The target was ribonuclease P protein component 4 from Candidatus Woesearchaeota, and the binder was an antibody Fv.

Target sequence: MQIKGKRRHKRKPSKAVGNAKTLVSRLFSMADEANDRSLADRYVQIARKTAMKVKLKLDSCFKRRYCHNCHTYLRPSVNCRVRLRKNMVVYYCLDCKHFNRIGYKKKIQP

Starting VH and VL, each numbered sequentially from its first residue: VH: EVQLVESGGGLVKPGGSLKLSCTASGFSFNWYSMSWVRQTPEKRLEWVAFISYNGRNIYYPDTVKGRFTISRDNAENTLYLQMSSLKSEDTAIYYCARNDGSGFDYWGLGTTLTVSS VL: DIQMTQSPSSLSASLGGRVTITCKASQDVDDDLAWYQHKPGKGPRLLIHYASRLQPGIPSRFSGSGSGRDYSFSISNLEPEDVATYYCLQDNIGFSFGAGTKLELK

The predicted pose of the binder on its target:
């Protein structure tokens, strides 16, 4: 008896989430290479909307690439400072002057 | 080579108006926030205006708020400072400065505003 | 507003000597502290950022140190081209310059 007695509930397609992950990754790569900052910001906007549409949580590597207050693409040294503090990385957006704090737990070795 | 060239300075009577320009070259202008910084006759440096790359974030110190307007035209690689209700204490050399992670990393040579009766 | 107290207001020193300039902030500026050299007829020149990071092309005889509210800038082996006015800048919250230090040679 292989089949459970009930029709499987149609779940949200993992294909849609997979497609969104691929598109998000490509959009951030295009933002990295953009000569025009308006395009870089546009790619970030599209990537965020794509992720929200399928409820995809962005990987931390992408969350570090834009300001969470004004949503501009962040390029360290250019429009952003990155500072390491005890338990966090601080991404200071030089455009809107917002501190984007990303906590991390790097264990101190005994 | 990064270059910032200011223009538009001159002699103005108190209460007058003047518009400064700064032409940028040698870098991708729309990647950078920009500022105006002035040096007074007493040799003090004072920040007077900031504008983000897209013009959405603009900041002024209280000393010029309401009298000065910073703007930019990214298609022309040009930064502006519109000054009105000028006072004798606005007399200074005005510098265009690029903002980056280091602070104000490149400056022009300045343009002089004199406010005198 | 963060107030920057820069000392001294002027210095006179000999070629080959060493000078030290200090800036004290009214609150912690988290090392967002820069040092500028300014000569008449030119724009200010960024020497040091993040309290101690030397800008590319700046001679190693320029140095910076400090943390929190207290910062120092030093020039060793003074040369004639070091005659200038020097300023600190904090850009942690807003932009605040020190009043400047005029350096002259004896």
């Amino acid at each position: 008896m292989q089949i459970k007695g009930k029709r499987r509930h149609k779940r949200k397609p993992s294909k849609a989430v997979g497609n969104a992950k691929t598109l998000v990754s490509r959009l951030f790569s295009m933002a990295d290479e953009a000569n025009d900052r308006s395009l870089a910001d546009r790619y970030v906007q599209i990537a965020r909307k794509t992720a929200m549409k399928v409820k995809l949580k962005l990987d931390s590597c992408f969350k570090r690439r834009y300001c969470h207050n004004c949503h501009t693409y962040l390029r360290p040294s250019v429009n952003c400072r990155v500072r390491l503090r005890k338990n966090m990385v601080v991404y200071y957006c030089l455009d809107c002057k917002h501190f984007n704090r990303i906590g991390y737990k790097k264990k101190i070795q005994p | 080579e990064v270059q910032l060239v200011e223009s538009g300075g001159g002699l103005v009577k108190p209460g007058g108006s003047l518009k400064l320009s700064c032409t940028a070259s040698g870098f991708s202008f729309n990647w950078y926030s920009m500022s105006w910084v002035r040096q007074t006759p007493e040799k003090r440096l004072e920040w007077v205006a900031f504008i983000s790359y897209n013009g959405r974030n603009i900041y002024y110190p209280d000393t010029v708020k309401g009298r000065f307007t910073i703007s930019r035209d990214n298609a022309e690689n040009t930064l502006y400072l519109q000054m009105s209700s000028l006072k004798s204490e606005d007399t200074a050399i005005y510098y265009c400065a690029r903002n980056d992670g280091s602070g104000f990393d490149y400056w022009g040579l300045g343009t002089t505003l004199t406010v005198s009766s | 507003d963060i107030q920057m107290t820069q000392s001294p207001s002027s210095l006179s020193a000999s070629l080959g000597g060493r000078v030290t300039i200090t800036c004290k902030a009214s609150q912690d500026v988290d090392d967002d502290l820069a040092w500028y050299q300014h000569k008449p007829g030119k724009g200010p020149r960024l020497l040091i950022h993040y309290a101690s990071r030397l800008q590319p092309g700046i001679p190693s005889r320029f140095s910076g140190s400090g943390s929190g509210r207290d910062y120092s800038f030093s020039i060793s082996n003074l040369e004639p081209e070091d005659v200038a006015t020097y300023y600190c800048l904090q850009d942690n919250i807003g932009f605040s310059f020190g009043a400047g230090t005029k350096l002259e040679l004896k």

Every structure and every verdict on binding below was computed by prediction; none was measured in a laboratory.

The first round paired VH N57->Y, in CDR-H2, with VL D32->N, in CDR-L1. The pair was predicted to boost binding over the starting design, so both substitutions were carried into the template. N57 had rested against D95 and C96, in a loop of the target; Y57 covered both and reached C70 as well. In VL, D32 had formed salt bridges with R81 and R83, and N32 replaced them with H-bonds to the same two arginines. The broader aromatic surface of Y57 may have helped, but with two changes made together, neither can be given the credit.

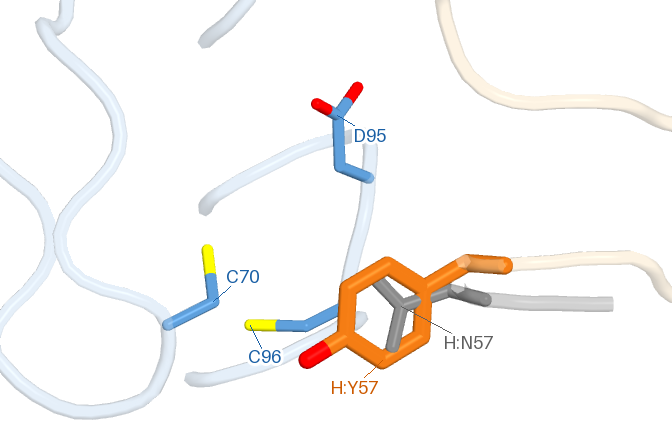
VH N57->Y beside target residues C70, D95 and C96, with the old side chain in gray, the new one in orange and the target's residues in blue. Here and below, any dashes link polar atoms that lie close in one sampled model; a bond that most other predictions lack is treated as absent in the text.

The second round tried VH G101->P, in CDR-H3, with VL D30->T, in CDR-L1. This version scored below the template in the prediction, and neither change was kept. P101 touched more of the target than G101 had, lying against S77, V78, C80, R81 and L94, but the backbone-to-backbone H-bond with S77 was gone. On the VL side, D30 had made a salt bridge with R85, while T30 had only slight contact with it. Losing a negative charge opposite an arginine is a plausible part of the cost, though the pair leaves the two effects tangled.

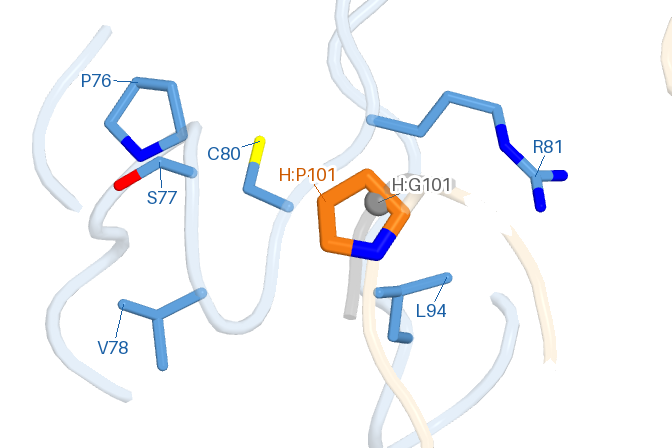
VH G101->P, shown with target residues P76, S77, V78, C80, R81 and L94.

Next came VH Y32->W, in CDR-H1, together with VL D30->Y. The model made this pair less likely to bind than the template, which stayed as it was. W32 sat against V78 just as Y32 had, so the contacts give no reason to blame it. Y30 lay against R85 but could not replace the salt bridge made by D30, because tyrosine is normally uncharged. That missing charge is again a reasonable suspect, but not an isolated one.

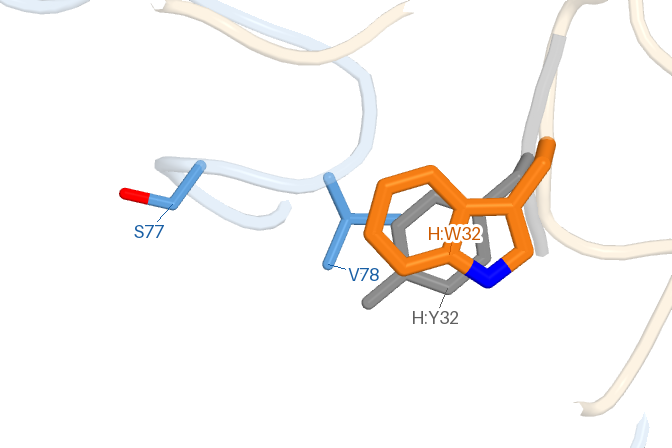
VH Y32->W, shown with target residues S77 and V78.

The fourth round combined VH S52->N, in CDR-H2, with VH D100->T, in CDR-H3. It came out ahead of the template in the prediction, and both substitutions were carried forward. S52 had touched D95 without an H-bond; N52 kept that contact and added one. Position 100 stayed at the margin, with only light contact to S77, V78 and L94 before and after. The polar amide of N52 gives the more visible explanation, yet the gain belongs to the pair until the two are tested apart.

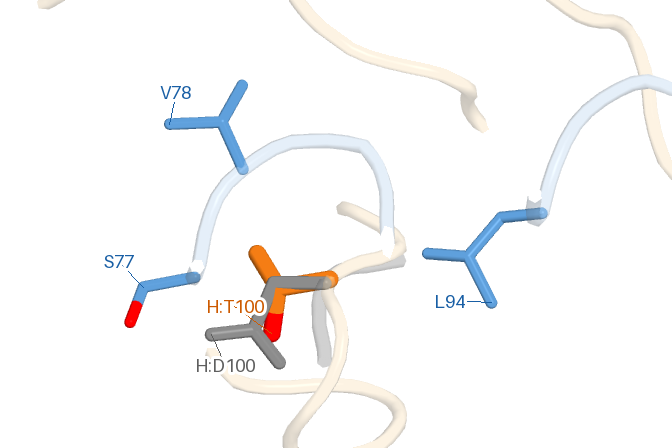
VH D100->T, shown with target residues S77, V78 and L94.

In the fifth round, VL Y50->M, in CDR-L2, was joined to VL D91->G, in CDR-L3. Predicted binding was essentially level with the template, and the pair was not adopted. M50 still lay against R83, as Y50 had. G91 kept its backbone H-bond to R81 but had no side chain with which to hold the salt bridge that D91 had made there. Meanwhile the unchanged D30 gained a salt bridge with R83, which may have offset the lost charge pairing.

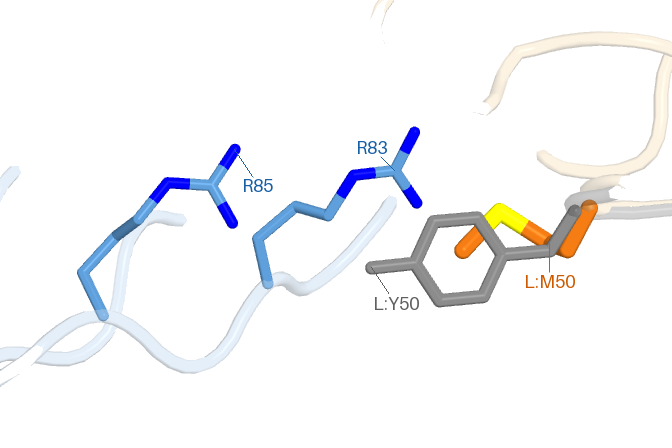
VL Y50->M, shown with target residues R83 and R85.

The sixth round made one change, VL G94->D, in CDR-L3. This design was more likely to bind than the template, by the model, and D94 was carried forward. G94 had made no lasting contact with the target, whereas D94 formed a salt bridge with K97, on a strand. Its neighbors shifted too: N92 gained a backbone H-bond to R81, and I93 came to rest against K97 and F99, while D91 lost its salt bridge with R81. Opposite charges make the D94 to K97 pairing a natural candidate for the gain, but the other shifts mean it cannot be called the cause.

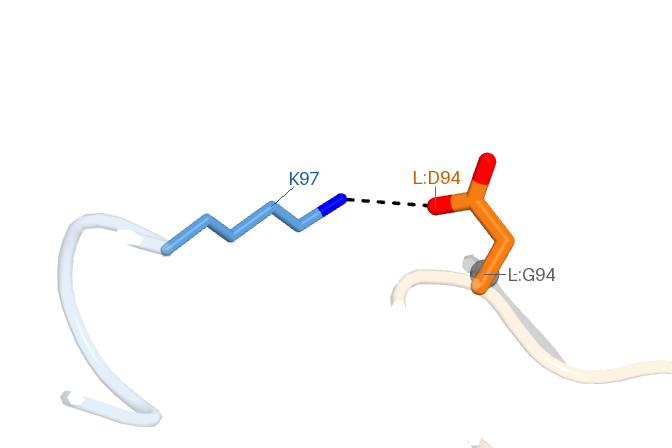
VL G94->D, shown with target residue K97.

The seventh round placed VH S33->Y, in CDR-H1, alongside VH Y57->W. Predicted binding fell far below the template, so both were dropped. On paper Y33 looked generous: where S33 had only grazed D95, it made H-bonds to R37, N79 and D95 and also touched L94. W57 kept all of Y57's contacts with C70, D95 and C96. However, W31 nearby lost its backbone H-bond to R37 and its contact with V78. The much larger side chain at position 33 may have disturbed that neighbor, though the contacts do not settle which substitution did the harm.

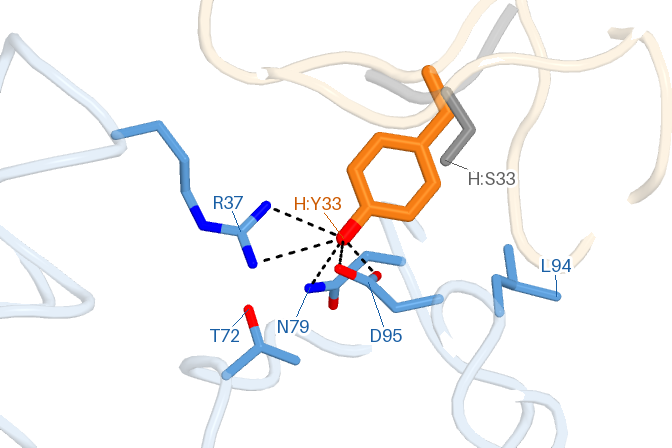
VH S33->Y, shown with target residues R37, T72, N79, L94 and D95.

Two CDR-H2 tyrosines were then replaced together, VH Y57->T and VH Y59->R. This pair was predicted to diminish binding greatly, and the template was unchanged. T57 held on to D95, with an H-bond to its backbone, but lost C70 and C96. Y59 had made an H-bond to the backbone of D95 and lain against K97; R59 did neither, keeping only faint contact with K97. Two aromatic surfaces were lost, and a positive charge was set near a lysine, which would be expected to repel it. How the damage divides between the two is unknown.

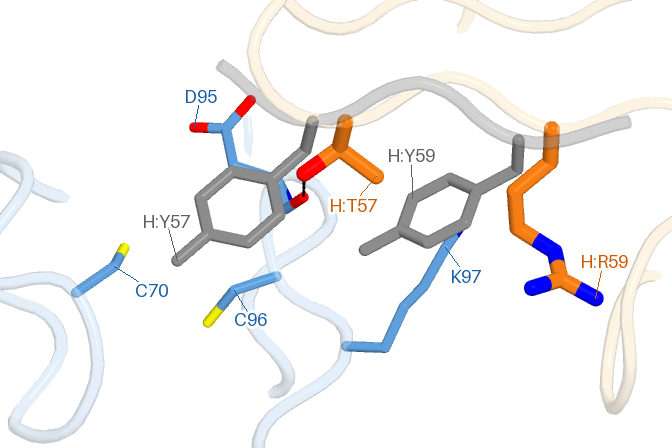
VH Y57->T and VH Y59->R, shown with target residues C70, D95, C96 and K97.

The ninth round joined VH F50->L, in CDR-H2, to VH G101->F, in CDR-H3. The result ranked behind the template in the prediction and was set aside. F50 had only light contact with L94 and D95, and L50 had none that lasted. F101 pressed against S77 and R81 and kept a backbone H-bond to R81. Elsewhere, W31 lost its contact with A34 and I93 of VL lost K97. A bulky ring in place of glycine may have cost more in fit than it returned in contact, but F50->L was changed at the same time.

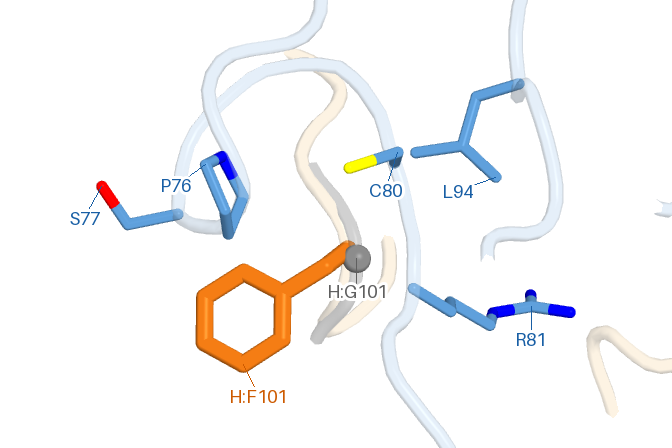
VH G101->F, shown with target residues P76, S77, C80, R81 and L94.

VH Y57->E was tested alone in the tenth round. It scored far below the template, which therefore kept its tyrosine. E57 still reached D95 and C96 but no longer C70, and R56 beside it lost its H-bond to the backbone of C70. The likeliest reason is that glutamate gave up the aromatic ring and brought a negative charge close to D95, which is also negative.

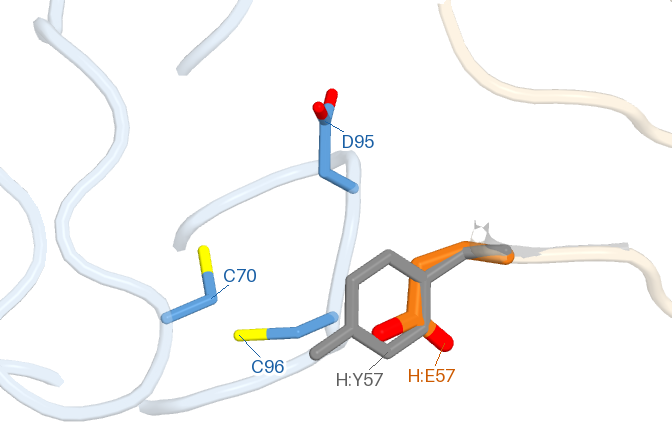
VH Y57->E, shown with target residues C70, D95 and C96.

The following round tried VL I93->L, in CDR-L3, by itself. Predicted binding was about the same as the template's, and I93 was retained. I93 had rested against K97 and F99; L93 kept F99, moved onto Y92, and made a backbone H-bond to K97. Isoleucine and leucine are similar in size and both nonpolar, so a near tie is unsurprising.

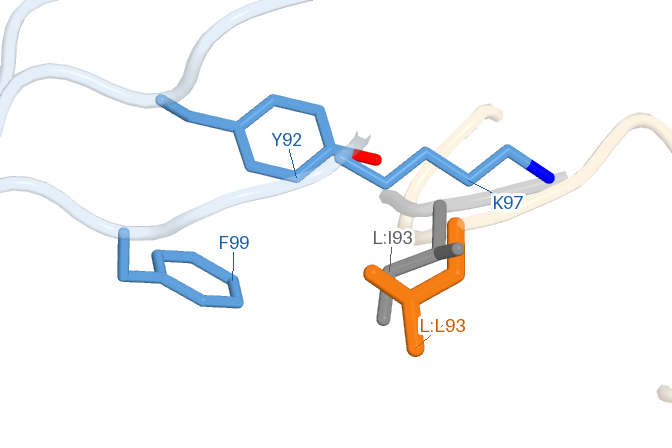
VL I93->L, shown with target residues Y92, K97 and F99.

Position 57 of VH returned in the twelfth round with Y57->F, again alone. The model put it level with the template, and Y57 stayed. F57 covered C70, D95 and C96 just as Y57 had. Phenylalanine is tyrosine without the hydroxyl, so the ring appears to matter here and the hydroxyl does not, at least within what the prediction can resolve.

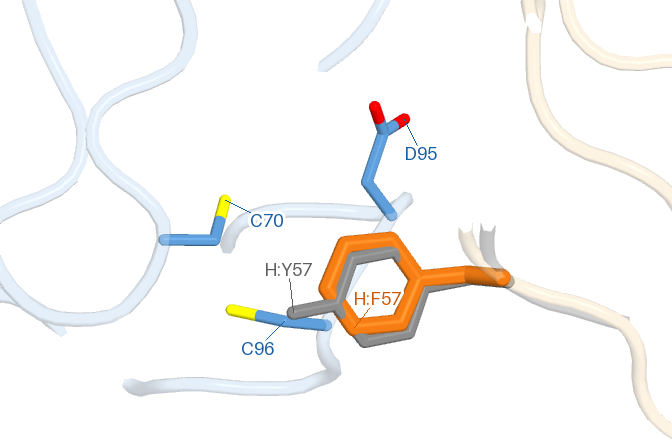
VH Y57->F, shown with target residues C70, D95 and C96.

The thirteenth round replaced a CDR-H1 residue, VH W31->H. The change was predicted to weaken binding, and W31 was kept. W31 had spread over A34, R37, A40, Y73, R75 and V78, with H-bonds to the backbones of A34 and N35. H31 kept the H-bond to N35 and its own backbone H-bond to R37, but touched only N35, D36 and R37. The smaller, more polar ring probably could not fill the broad surface that tryptophan had covered.

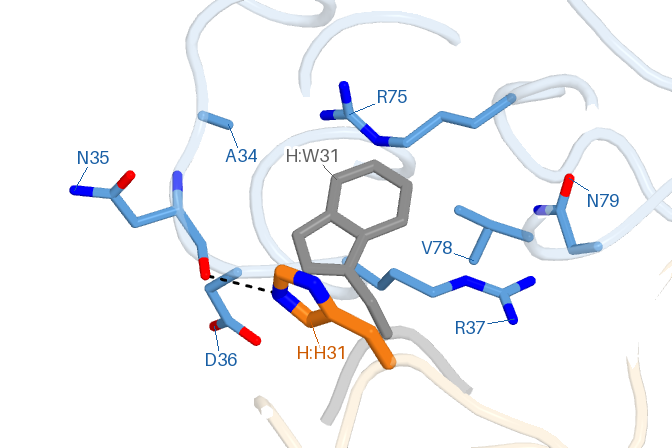
VH W31->H, shown with target residues A34, N35, D36, R37, R75, V78 and N79.

VH F50->S, in CDR-H2, came next as a single substitution. It was neither better nor worse than the template to any clear degree, and F50 remained. F50 had only brushed L94 and D95, and S50 made no stable contact at all. A side chain that contributed so little contact could apparently be trimmed without a predicted penalty.

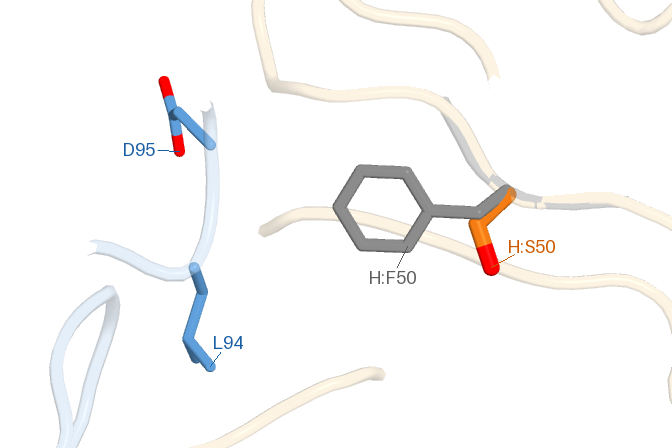
VH F50->S, shown with target residues L94 and D95.

The fifteenth round revisited CDR-L3 with VL D94->T. Predicted binding held steady against the template, and D94 was not replaced. The salt bridge with K97 disappeared, and T94 made no lasting contact in its place. The earlier gain from G94->D therefore cannot be pinned on that salt bridge, and the contacts do not show what else lay behind it.

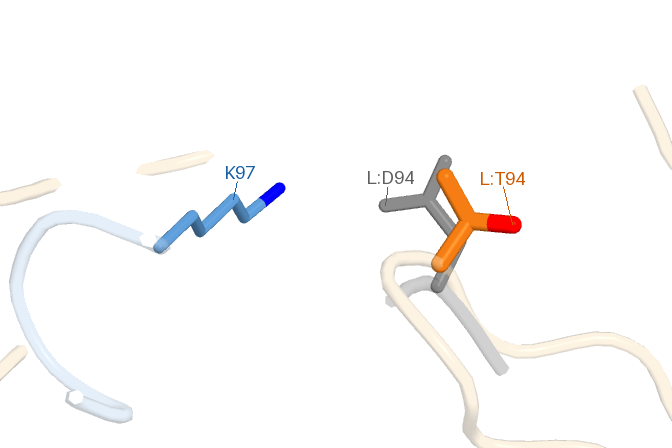
VL D94->T, shown with target residue K97.

The sixteenth round combined VH G101->M with VL Y50->I. This pair came out behind the template in the prediction, and neither was adopted. M101 lay against S77 and R81, while I50 had only slight contact with R83, where Y50 had rested firmly. A bulky side chain at 101 and a lost aromatic surface at 50 are both possible causes, and this round cannot separate them.

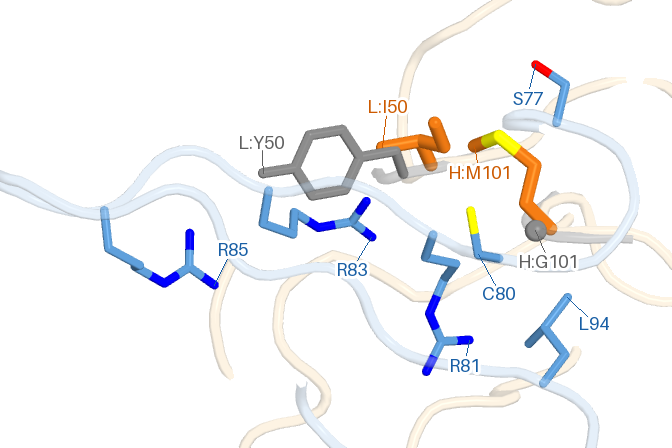
VH G101->M and VL Y50->I, shown with target residues S77, C80, R81, R83, R85 and L94.

The best design overall was thus the template set in the sixth round. It carries N57->Y, S52->N and D100->T in VH, with D32->N and G94->D in VL, and its predicted binding was far better than the starting design's.

Final VH and VL: VH: EVQLVESGGGLVKPGGSLKLSCTASGFSFNWYSMSWVRQTPEKRLEWVAFINYNGRYIYYPDTVKGRFTISRDNAENTLYLQMSSLKSEDTAIYYCARNTGSGFDYWGLGTTLTVSS VL: DIQMTQSPSSLSASLGGRVTITCKASQDVDDNLAWYQHKPGKGPRLLIHYASRLQPGIPSRFSGSGSGRDYSFSISNLEPEDVATYYCLQDNIDFSFGAGTKLELK

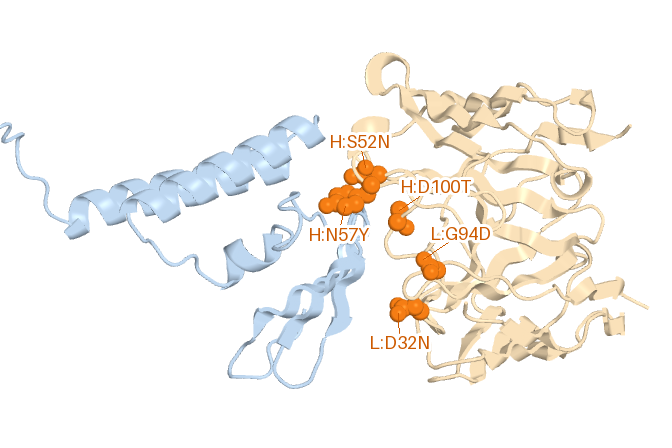
The whole final complex, with the target in pale blue, the binder in pale orange, and the side chains that differ from the start as orange spheres.

For this target, the predictions favor a VH that lays aromatic side chains over the loops around A34 to R37 and around C70, D95 and C96. Position 57 gives the clearest lesson: tyrosine and phenylalanine were equivalent, glutamate alone was far worse, and threonine and tryptophan each appeared in a pair that fared far worse. Tryptophan suits position 31, where histidine lost ground. Y59 is best kept, though its only replacement, arginine, was tested alongside another change. Asparagine at 52 is a sensible choice for its H-bond to D95, with the credit still shared with T100.

On the VL side, the target offers arginines and a lysine, which favor acidic or polar partners. D30 looks worth keeping, since both pairs that removed it fell behind. N32 came in with a winning pair, so a full charge there does not seem essential. At 94, aspartate improved on glycine, but threonine matched aspartate, so the salt bridge with K97 looks optional. Position 93 accepts either isoleucine or leucine, and F50 of VH tolerates serine.

The predictions advise against an acidic residue at VH 57, next to D95, and urge caution about a large side chain at VH 33. They also favor leaving G101 alone: proline, phenylalanine and methionine there all belonged to losing pairs, although none was tested by itself.